# Side chain by side chain: a minibinder for MepS

The target is the murein DD-endopeptidase MepS/murein LD-carboxypeptidase from the FCB group.

Target sequence: MNRRRLSGALPAVAAAAALAAGCASTPVYTGGGIDCRGAAWSAGVSSSAGAPVSADDNRMMDIIEAWIGTPYRYGGETKNGVDCSGFTQAVFREMGVSIPRTASTQAEAAEKVQPGDLRFGDIIFFNTSGGGISHCGIYIGDGFFVHASARRGVVRQSLANPYYFSRIVSAGRFL

Starting binder: MSKEKLELYIEELEDQLDYLKEMLKNYIKDPKKLSLDALKFFIQQFGIFMEQLKKAIEEEKKEEQ

Backbone model:
Amino acid sequence: MNRRRLSGALPAVAAAAALAAGCASTPVYTGGGIDCRGAAWSAGVSSSAGAPVSADDNRMMDIIEAWIGTPYRYGGETKNGVDCSGFTQAVFREMGVSIPRTASTQAEAAEKVQPGDLRFGDIIFFNTSGGGISHCGIYIGDGFFVHASARRGVVRQSLANPYYFSRIVSAGRFL
Amino acid sequence: MSKEKLELYIEELEDQLDYLKEMLKNYIKDPKKLSLDALKFFIQQFGIFMEQLKKAIEEEKKEEQ
């Protein structure tokens, strides 16, 4: 059995892209261009941490899966239509935890999570508007998070996705 | 690799390619809206995603043997 290794050139491409942007680290989007704040989040992308490991984690994943496919609706809070922070709020409410309604207030209220410390159930906060935190999702391990996407509704998303990775601002913990 | 996990990688690939298409369409409309650095960054992140997929495939083959 002969397997070609596909990974050898990809790390070199990643390093070249960071250097071409003038960053010592992975660049991030700020609404006006690429910014160098994102390197620390690479650990969360490359983590091979598995699916939920506790009974509470498994229950939360079941709740999240029941939301997958829910259409996006600005200001929405239900399975008939939900927005990004309405989704996170609803999942946490089903877990018995009350969190604020908007992404920015969730980020302010949450226990701060350092990039290397991401774990299942942490909320990742994004700047998708250019004006500060405007989007969020729930980290589910293995470099993936779940969020209410305006285009796709509630879906799983890779944290390596170039749009979202470049827009990471912070992460927060309520569990 | 389970069917659900494979479908996840397919949907993610489609989403990343849609993002590239939007970036290129915006450049055609207004060249000031896209930089070479943004394209190089896309290539970087796409490579990281392909490494995630490769690792998932390798782990599946190891369990099948």

All structures and outcomes here come from computer prediction, with nothing measured in the lab.

## Variant 1

Problem: On the binder's second helix, Phe41 rests against target Thr26, Pro27, Pro162, Phe165 and Ser166, while Gln44 meets target Ala17. What does p.Phe41Thr + p.Gln44Ala do?

Solution: The variant ranks far lower, leaving the starting design as the baseline. No reliable binding arrangement emerges. Shrinking both side chains may remove too much contact surface, but their effects cannot be separated.

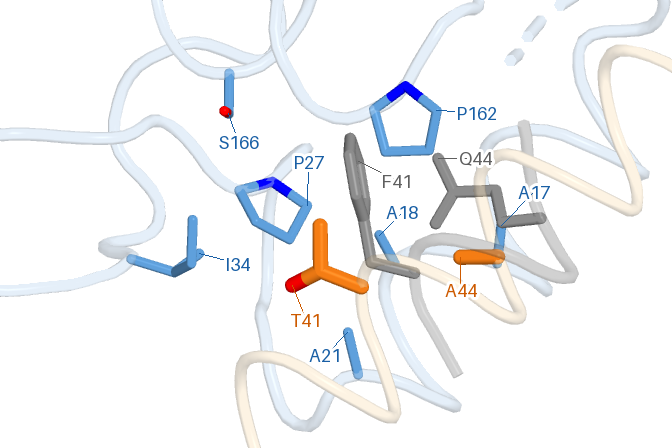
The p.Phe41Thr + p.Gln44Ala sites, with old side chains in gray, new ones in orange and target residues, including Ala17, Pro27 and Pro162, in blue. The close-ups each come from a single predicted structure, whose polar contacts are dashed; the discussion ignores those that don't recur across predictions.

## Variant 2

Problem: Binder Ile10, on the first helix, has no consistent partner, while Ile48, on the second, touches target Ala160. How does p.Ile10Val + p.Ile48Leu fare?

Solution: It comes out ahead in the prediction and becomes the baseline. The binder shifts, with Leu48 grazing target Ser42, Val45 and Ala160. Leucine's shape may suit this patch, although some contacts disappear elsewhere and neither replacement is tested alone.

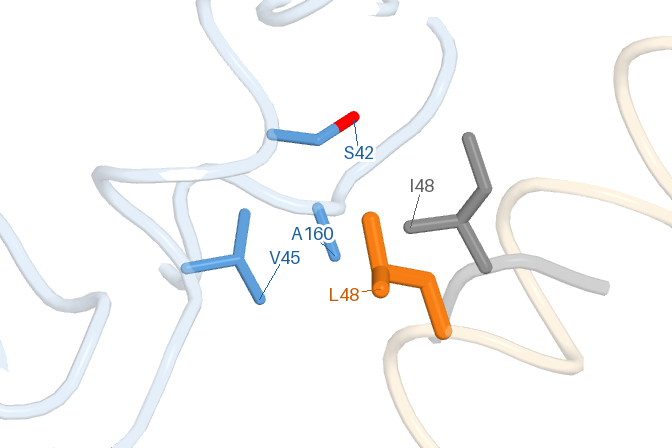
The p.Ile48Leu replacement beside target Ser42, Val45 and Ala160.

## Variant 3

Problem: Leu8, on the binder's first helix, lies against target Phe144 and Arg156. Does moving its branch point with p.Leu8Ile matter?

Solution: The modelled interaction gets stronger, and the replacement is kept. Ile8 has the same partners, while binder Leu48 settles against target Ser42. Isoleucine plausibly fits the aromatic ring and arginine's hydrocarbon stem more snugly.

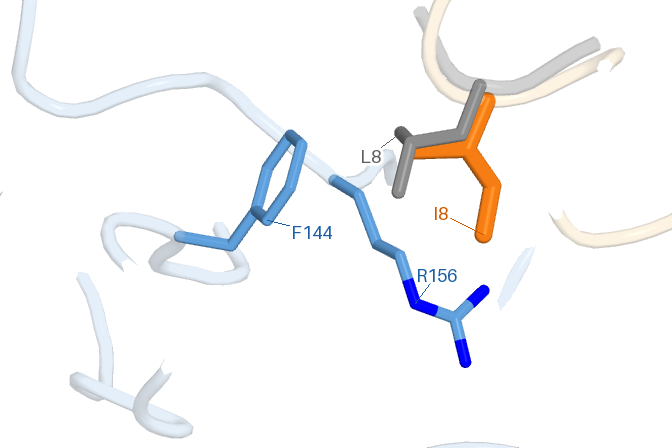
Target Phe144 and Arg156 around p.Leu8Ile.

## Variant 4

Problem: Binder Glu12 hydrogen-bonds to target Gln157, Ser158 and Asn161, and Gln52 to target Asp142, Gly143 and Ser158. Leu48 contacts target Ser42, Val45 and Ala160; binder Leu24 has no regular partner. What follows from p.Glu12Thr + p.Leu24Val + p.Leu48Phe + p.Gln52Met?

Solution: The combination is computed to be strongly unfavorable and is dropped. The binder cannot be placed with confidence. Disrupting two sets of hydrogen bonds is one possible cause, and added bulk at position 48 is another.

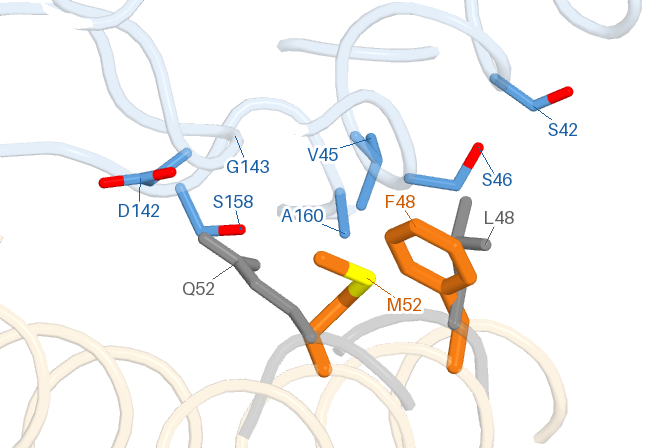
The p.Leu48Phe + p.Gln52Met replacements overlaid on the baseline pose, near target Val45, Asp142, Ser158 and Ala160.

## Variant 5

Problem: Binder Gln16 touches target Asn161 and Pro162, Phe41 covers target Pro162, Phe165 and Ser166, and Gln44 brushes target Val28. Binder Glu7 makes no lasting contact. Where does p.Glu7Lys + p.Gln16Leu + p.Phe41Thr + p.Gln44Phe land?

Solution: It falls far behind in the prediction, so the baseline stands. No dependable complex appears. Threonine at 41 is again a suspect, though three other replacements cloud the comparison.

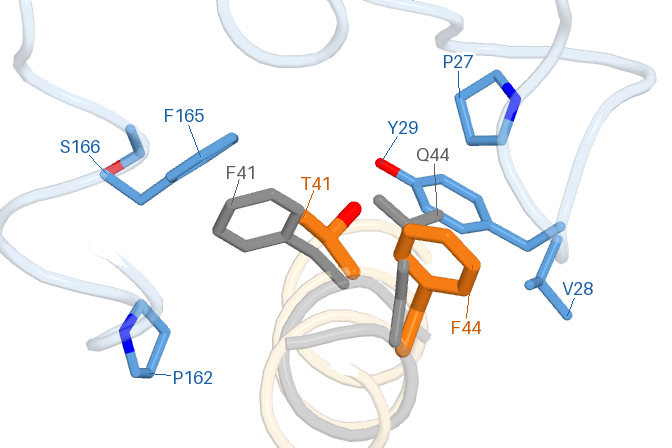
The p.Phe41Thr + p.Gln44Phe replacements on the baseline pose, with target Val28, Pro162 and Phe165.

## Variant 6

Problem: Binder Glu12 and Gln16 engage the target's Gln157 to Pro162 stretch. Gln45 hydrogen-bonds to the target's Ala160 backbone and touches its Pro162 and Phe165, while binder Ile28 lacks a stable contact. What about p.Glu12Ser + p.Gln16Ile + p.Ile28Leu + p.Gln45Asp?

Solution: The modelled interaction gets much weaker, and nothing is kept. In a shifted pose, Ile16 retains its neighbors, but Ser12 bonds only to target Gln157 and Asp45 loses the backbone bond. The shorter side chains at 12 and 45 probably cannot sustain the polar network.

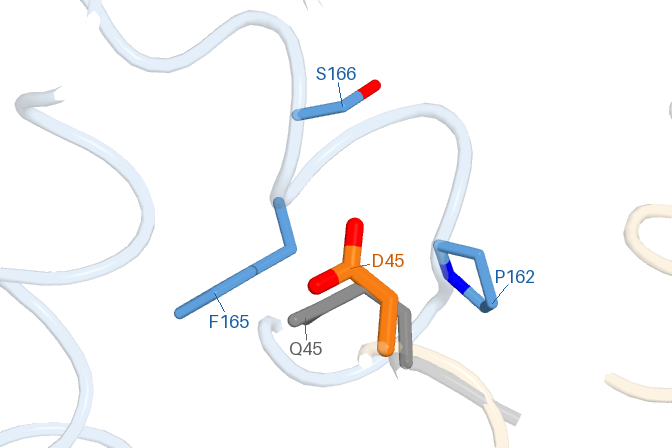
The p.Gln45Asp site near target Pro162, Phe165 and Ser166, with the old binder overlaid on the new pose.

## Variant 7

Problem: Binder Ile8 sits against target Phe144 and Arg156, whereas binder Lys40 has no persistent partner. What is the effect of p.Ile8Gly + p.Lys40Arg?

Solution: This pair ranks far lower and is set aside. Gly8 hardly reaches either target residue, and binder Leu48 loses target Ser42 and Ala160. Glycine removes hydrophobic surface and tends to loosen helices, making it the likelier cause.

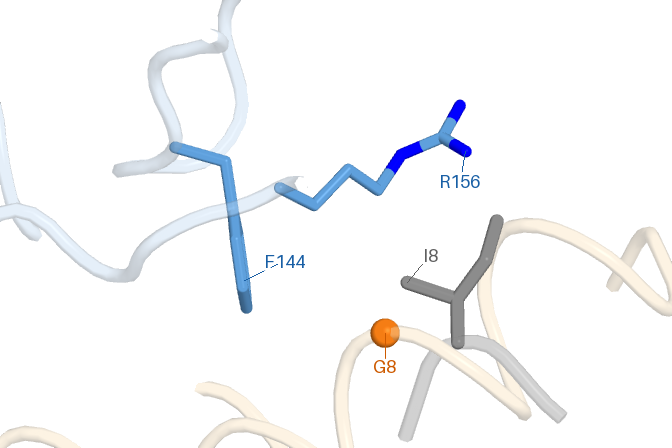
The p.Ile8Gly replacement facing target Phe144 and Arg156.

## Variant 8

Problem: The ring of binder Phe41 contacts target Pro162, Phe165 and Ser166. How does a smaller hydrophobic residue, p.Phe41Ile, compare?

Solution: It comes out behind in the prediction, so Phe41 stays. Ile41 touches target Val28 and Ser166 but leaves the two rings, and binder Leu48 loses all three partners. The cost may therefore extend along the helix.

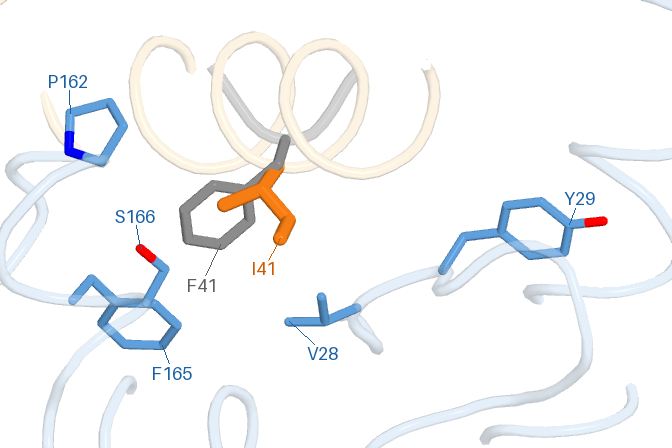
Target Val28, Pro162, Phe165 and Ser166 around p.Phe41Ile.

## Variant 9

Problem: Binder Asp15 forms salt bridges with target Arg151 and Arg152 and hydrogen bonds with target Gln157 and Asn161. Tyr19 leans on target Pro162 and Tyr163, Gln44 skims target Val28, and Gln45 bonds to target Ala160. What happens with p.Asp15His + p.Tyr19Val + p.Gln44Ile + p.Gln45Ile?

Solution: The set is computed to be highly unfavorable and is discarded. Without a trustworthy pose, the reason is a guess: a negative charge, an aromatic ring and a hydrogen-bonding amide all leave the interface together.

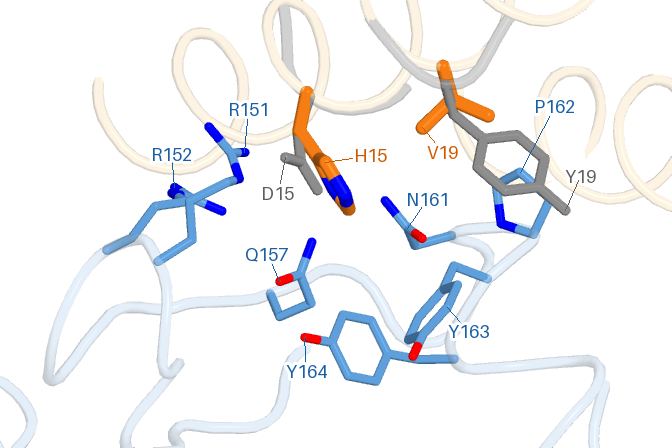
The p.Asp15His + p.Tyr19Val replacements on the baseline pose, near target Arg151, Arg152, Pro162 and Tyr163.

## Variant 10

Problem: Binder Glu12 links target Gln157, Ser158 and Asn161, while Gln44 only just reaches target Val28. How does the design respond to p.Glu12Asp + p.Gln44Glu?

Solution: It ranks far below the baseline, which is retained. The prediction finds no convincing placement. Aspartate keeps the charge but is one carbon shorter, so reach may matter at 12, although the new charge at 44 could contribute.

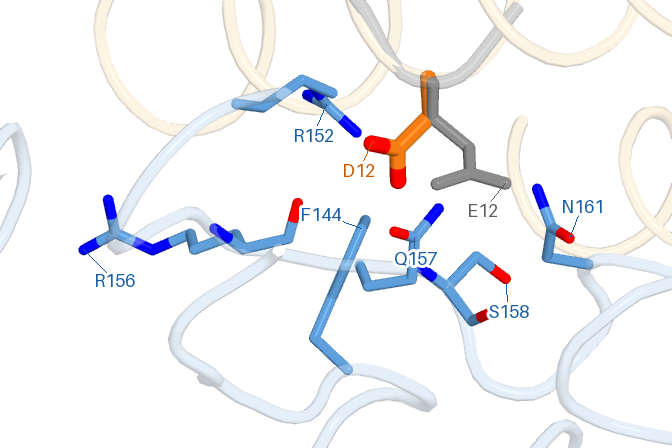
The p.Glu12Asp replacement on the baseline pose, beside target Gln157, Ser158 and Asn161.

## Variant 11

Problem: Binder Phe41 and Gln45 share target Pro162 and Phe165, Leu48 meets target Ser42, Val45 and Ala160, and binder Met23 has no steady partner. What comes of p.Met23Leu + p.Phe41Thr + p.Gln45His + p.Leu48Phe?

Solution: The modelled interaction weakens sharply, leaving the baseline unchanged. As the binder moves, Thr41 merely grazes target Ile34, His45 lacks glutamine's bond to target Ala160, and Phe48 keeps only target Val45. Binder Asp15 also loses its hydrogen bonds, suggesting that the disturbance spans both helices.

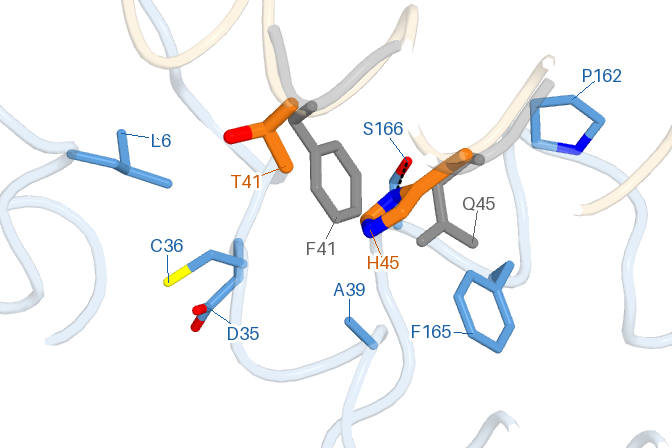
The p.Phe41Thr + p.Gln45His sites with target Pro162, Phe165 and Ser166, the old binder overlaid on the new pose.

## Variant 12

Problem: Glu11, on the binder's first helix, forms a salt bridge with target Arg152. What does p.Glu11Asp change?

Solution: The replacement is computed to be unfavorable and is not kept. Asp11 scarcely contacts the arginine, and the bridge disappears. The same charge on a shorter side chain apparently sits too far away.

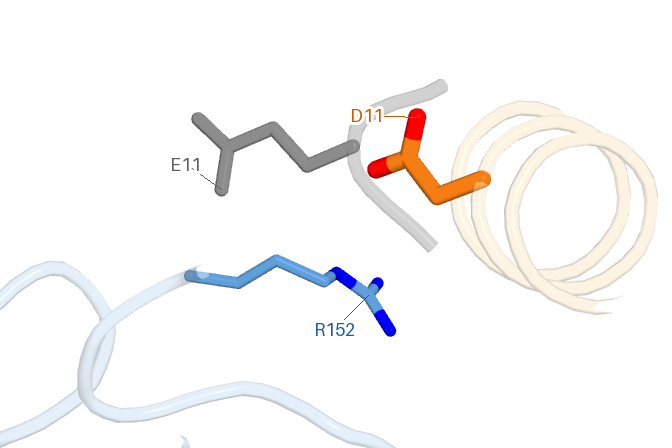
The p.Glu11Asp replacement opposite target Arg152.

## Variant 13

Problem: Binder Asp15 pairs with target Arg151 and Arg152, Gln16 and Phe41 both touch target Pro162, and Gln52 bonds to target Asp142, Gly143 and Ser158. How does p.Asp15Glu + p.Gln16Ile + p.Phe41Ser + p.Gln52Leu rank?

Solution: It ranks higher, and all four replacements enter the baseline. In a shifted pose, Glu15 lies along target Arg151, bridges to target Arg152 and hydrogen-bonds to target Gln157. Ile16 contacts target Asn161 and Pro162, Ser41 meets target Pro27, and Leu52 meets target Ser46.

Binder Lys5 also gains a salt bridge to target Asp142 and contact with target Phe144. The new arrangement seems to outweigh the lost ring and hydrogen bonds, but no single replacement can claim the gain.

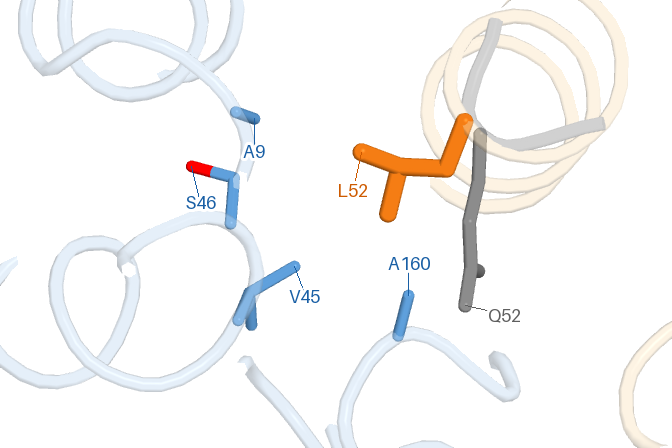
The p.Gln52Leu site near target Val45 and Ser46, with the old binder overlaid on the new pose.

## Variant 14

Problem: Binder Gln45 still bonds to the target's Ala160 backbone, and binder Leu53 makes no regular contact. What does p.Gln45His + p.Leu53Phe bring?

Solution: The modelled interaction gets weaker, so neither is adopted. The binder shifts, and His45 touches target Pro162, Phe165 and Ser166 without the backbone bond. Packing probably cannot make up for that bond, though an effect of binder Phe53 remains possible.

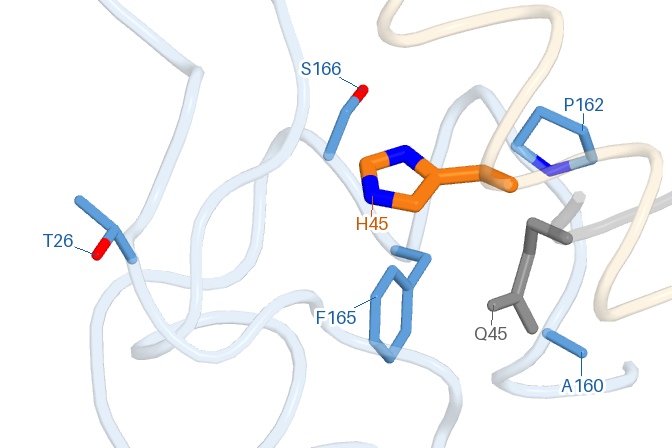
Target Ala160, Pro162, Phe165 and Ser166 around p.Gln45His.

## Variant 15

Problem: Binder Glu15 engages target Arg151, Arg152 and Gln157. What happens when p.Glu15Asp restores the original residue?

Solution: The variant comes out far behind in the prediction, and Glu15 stays. Asp15 bridges to both arginines, but the pose moves and the bond to target Gln157 is gone. Aspartate makes that bond in earlier baselines, so the value of glutamate's length likely depends on the surrounding replacements.

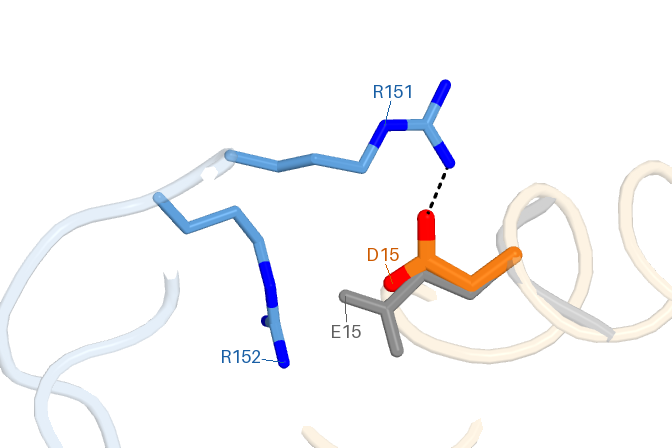
The p.Glu15Asp site beside target Arg151 and Arg152, with the old binder overlaid on the new pose.

## Variant 16

Problem: Binder Gln44 lightly brushes target Ala17 and Ala18. Does adding a charge with p.Gln44Glu make a difference?

Solution: The ranking is essentially unchanged, and the baseline keeps Gln44. Glu44 has no consistent partner, and binder Ser41 loses target Pro27. Position 44 looks peripheral, which points toward p.Glu12Asp as the trouble in variant 10, albeit on a different baseline.

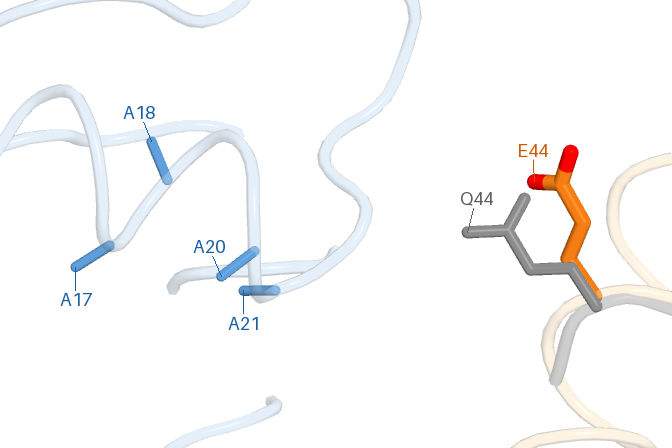
The p.Gln44Glu replacement near target Ala17, Ala18, Ala20 and Ala21.

## What the predictions favor

The best design is variant 13, which ranks far above the start and has a confidently predicted interface. It carries p.Leu8Ile + p.Ile10Val + p.Asp15Glu + p.Gln16Ile + p.Phe41Ser + p.Ile48Leu + p.Gln52Leu.

Final binder: MSKEKLEIYVEELEEILDYLKEMLKNYIKDPKKLSLDALKSFIQQFGLFMELLKKAIEEEKKEEQ

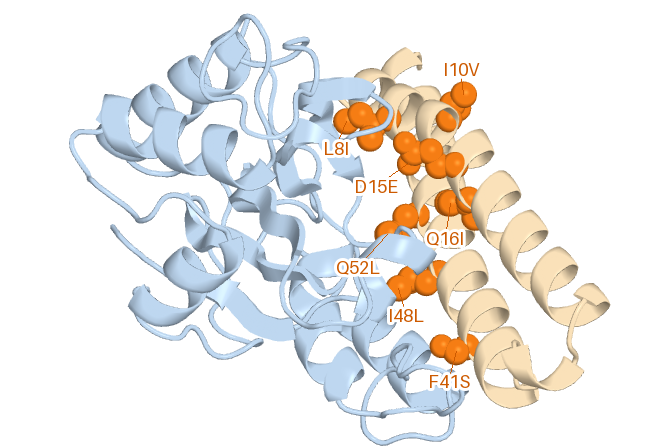
The final complex, with the target in pale blue, the binder in pale orange and side chains that differ from the start as orange spheres.

On the binder's first helix, the predictions favor acids with enough reach: Glu12 for target Gln157, Ser158 and Asn161, and Glu15 for target Arg152 and Gln157. Binder Glu14 and Asp18 add salt bridges to target Arg151. Nonpolar surface flanks this polar center, with Ile8 against target Phe144 and Arg156, and Ile16 and Tyr19 against target Pro162.

On the second helix, they favor an amide, Gln45, that bonds to the target's Ala160 backbone. Binder Phe42, Phe46 and Phe49 cover target Pro162 and Ala160, while Leu48 and Leu52 meet target Val45 and Ser46. Position 41 depends on context: isoleucine alone ranks below phenylalanine, yet serine belongs to the best combination.

The modelled results argue against shortening the binder's glutamates at 11 and 15. Less directly, since these replacements come in groups, they also discourage shorter residues at 12, glycine at 8, threonine at 41, phenylalanine at 48 and giving up glutamine at 45.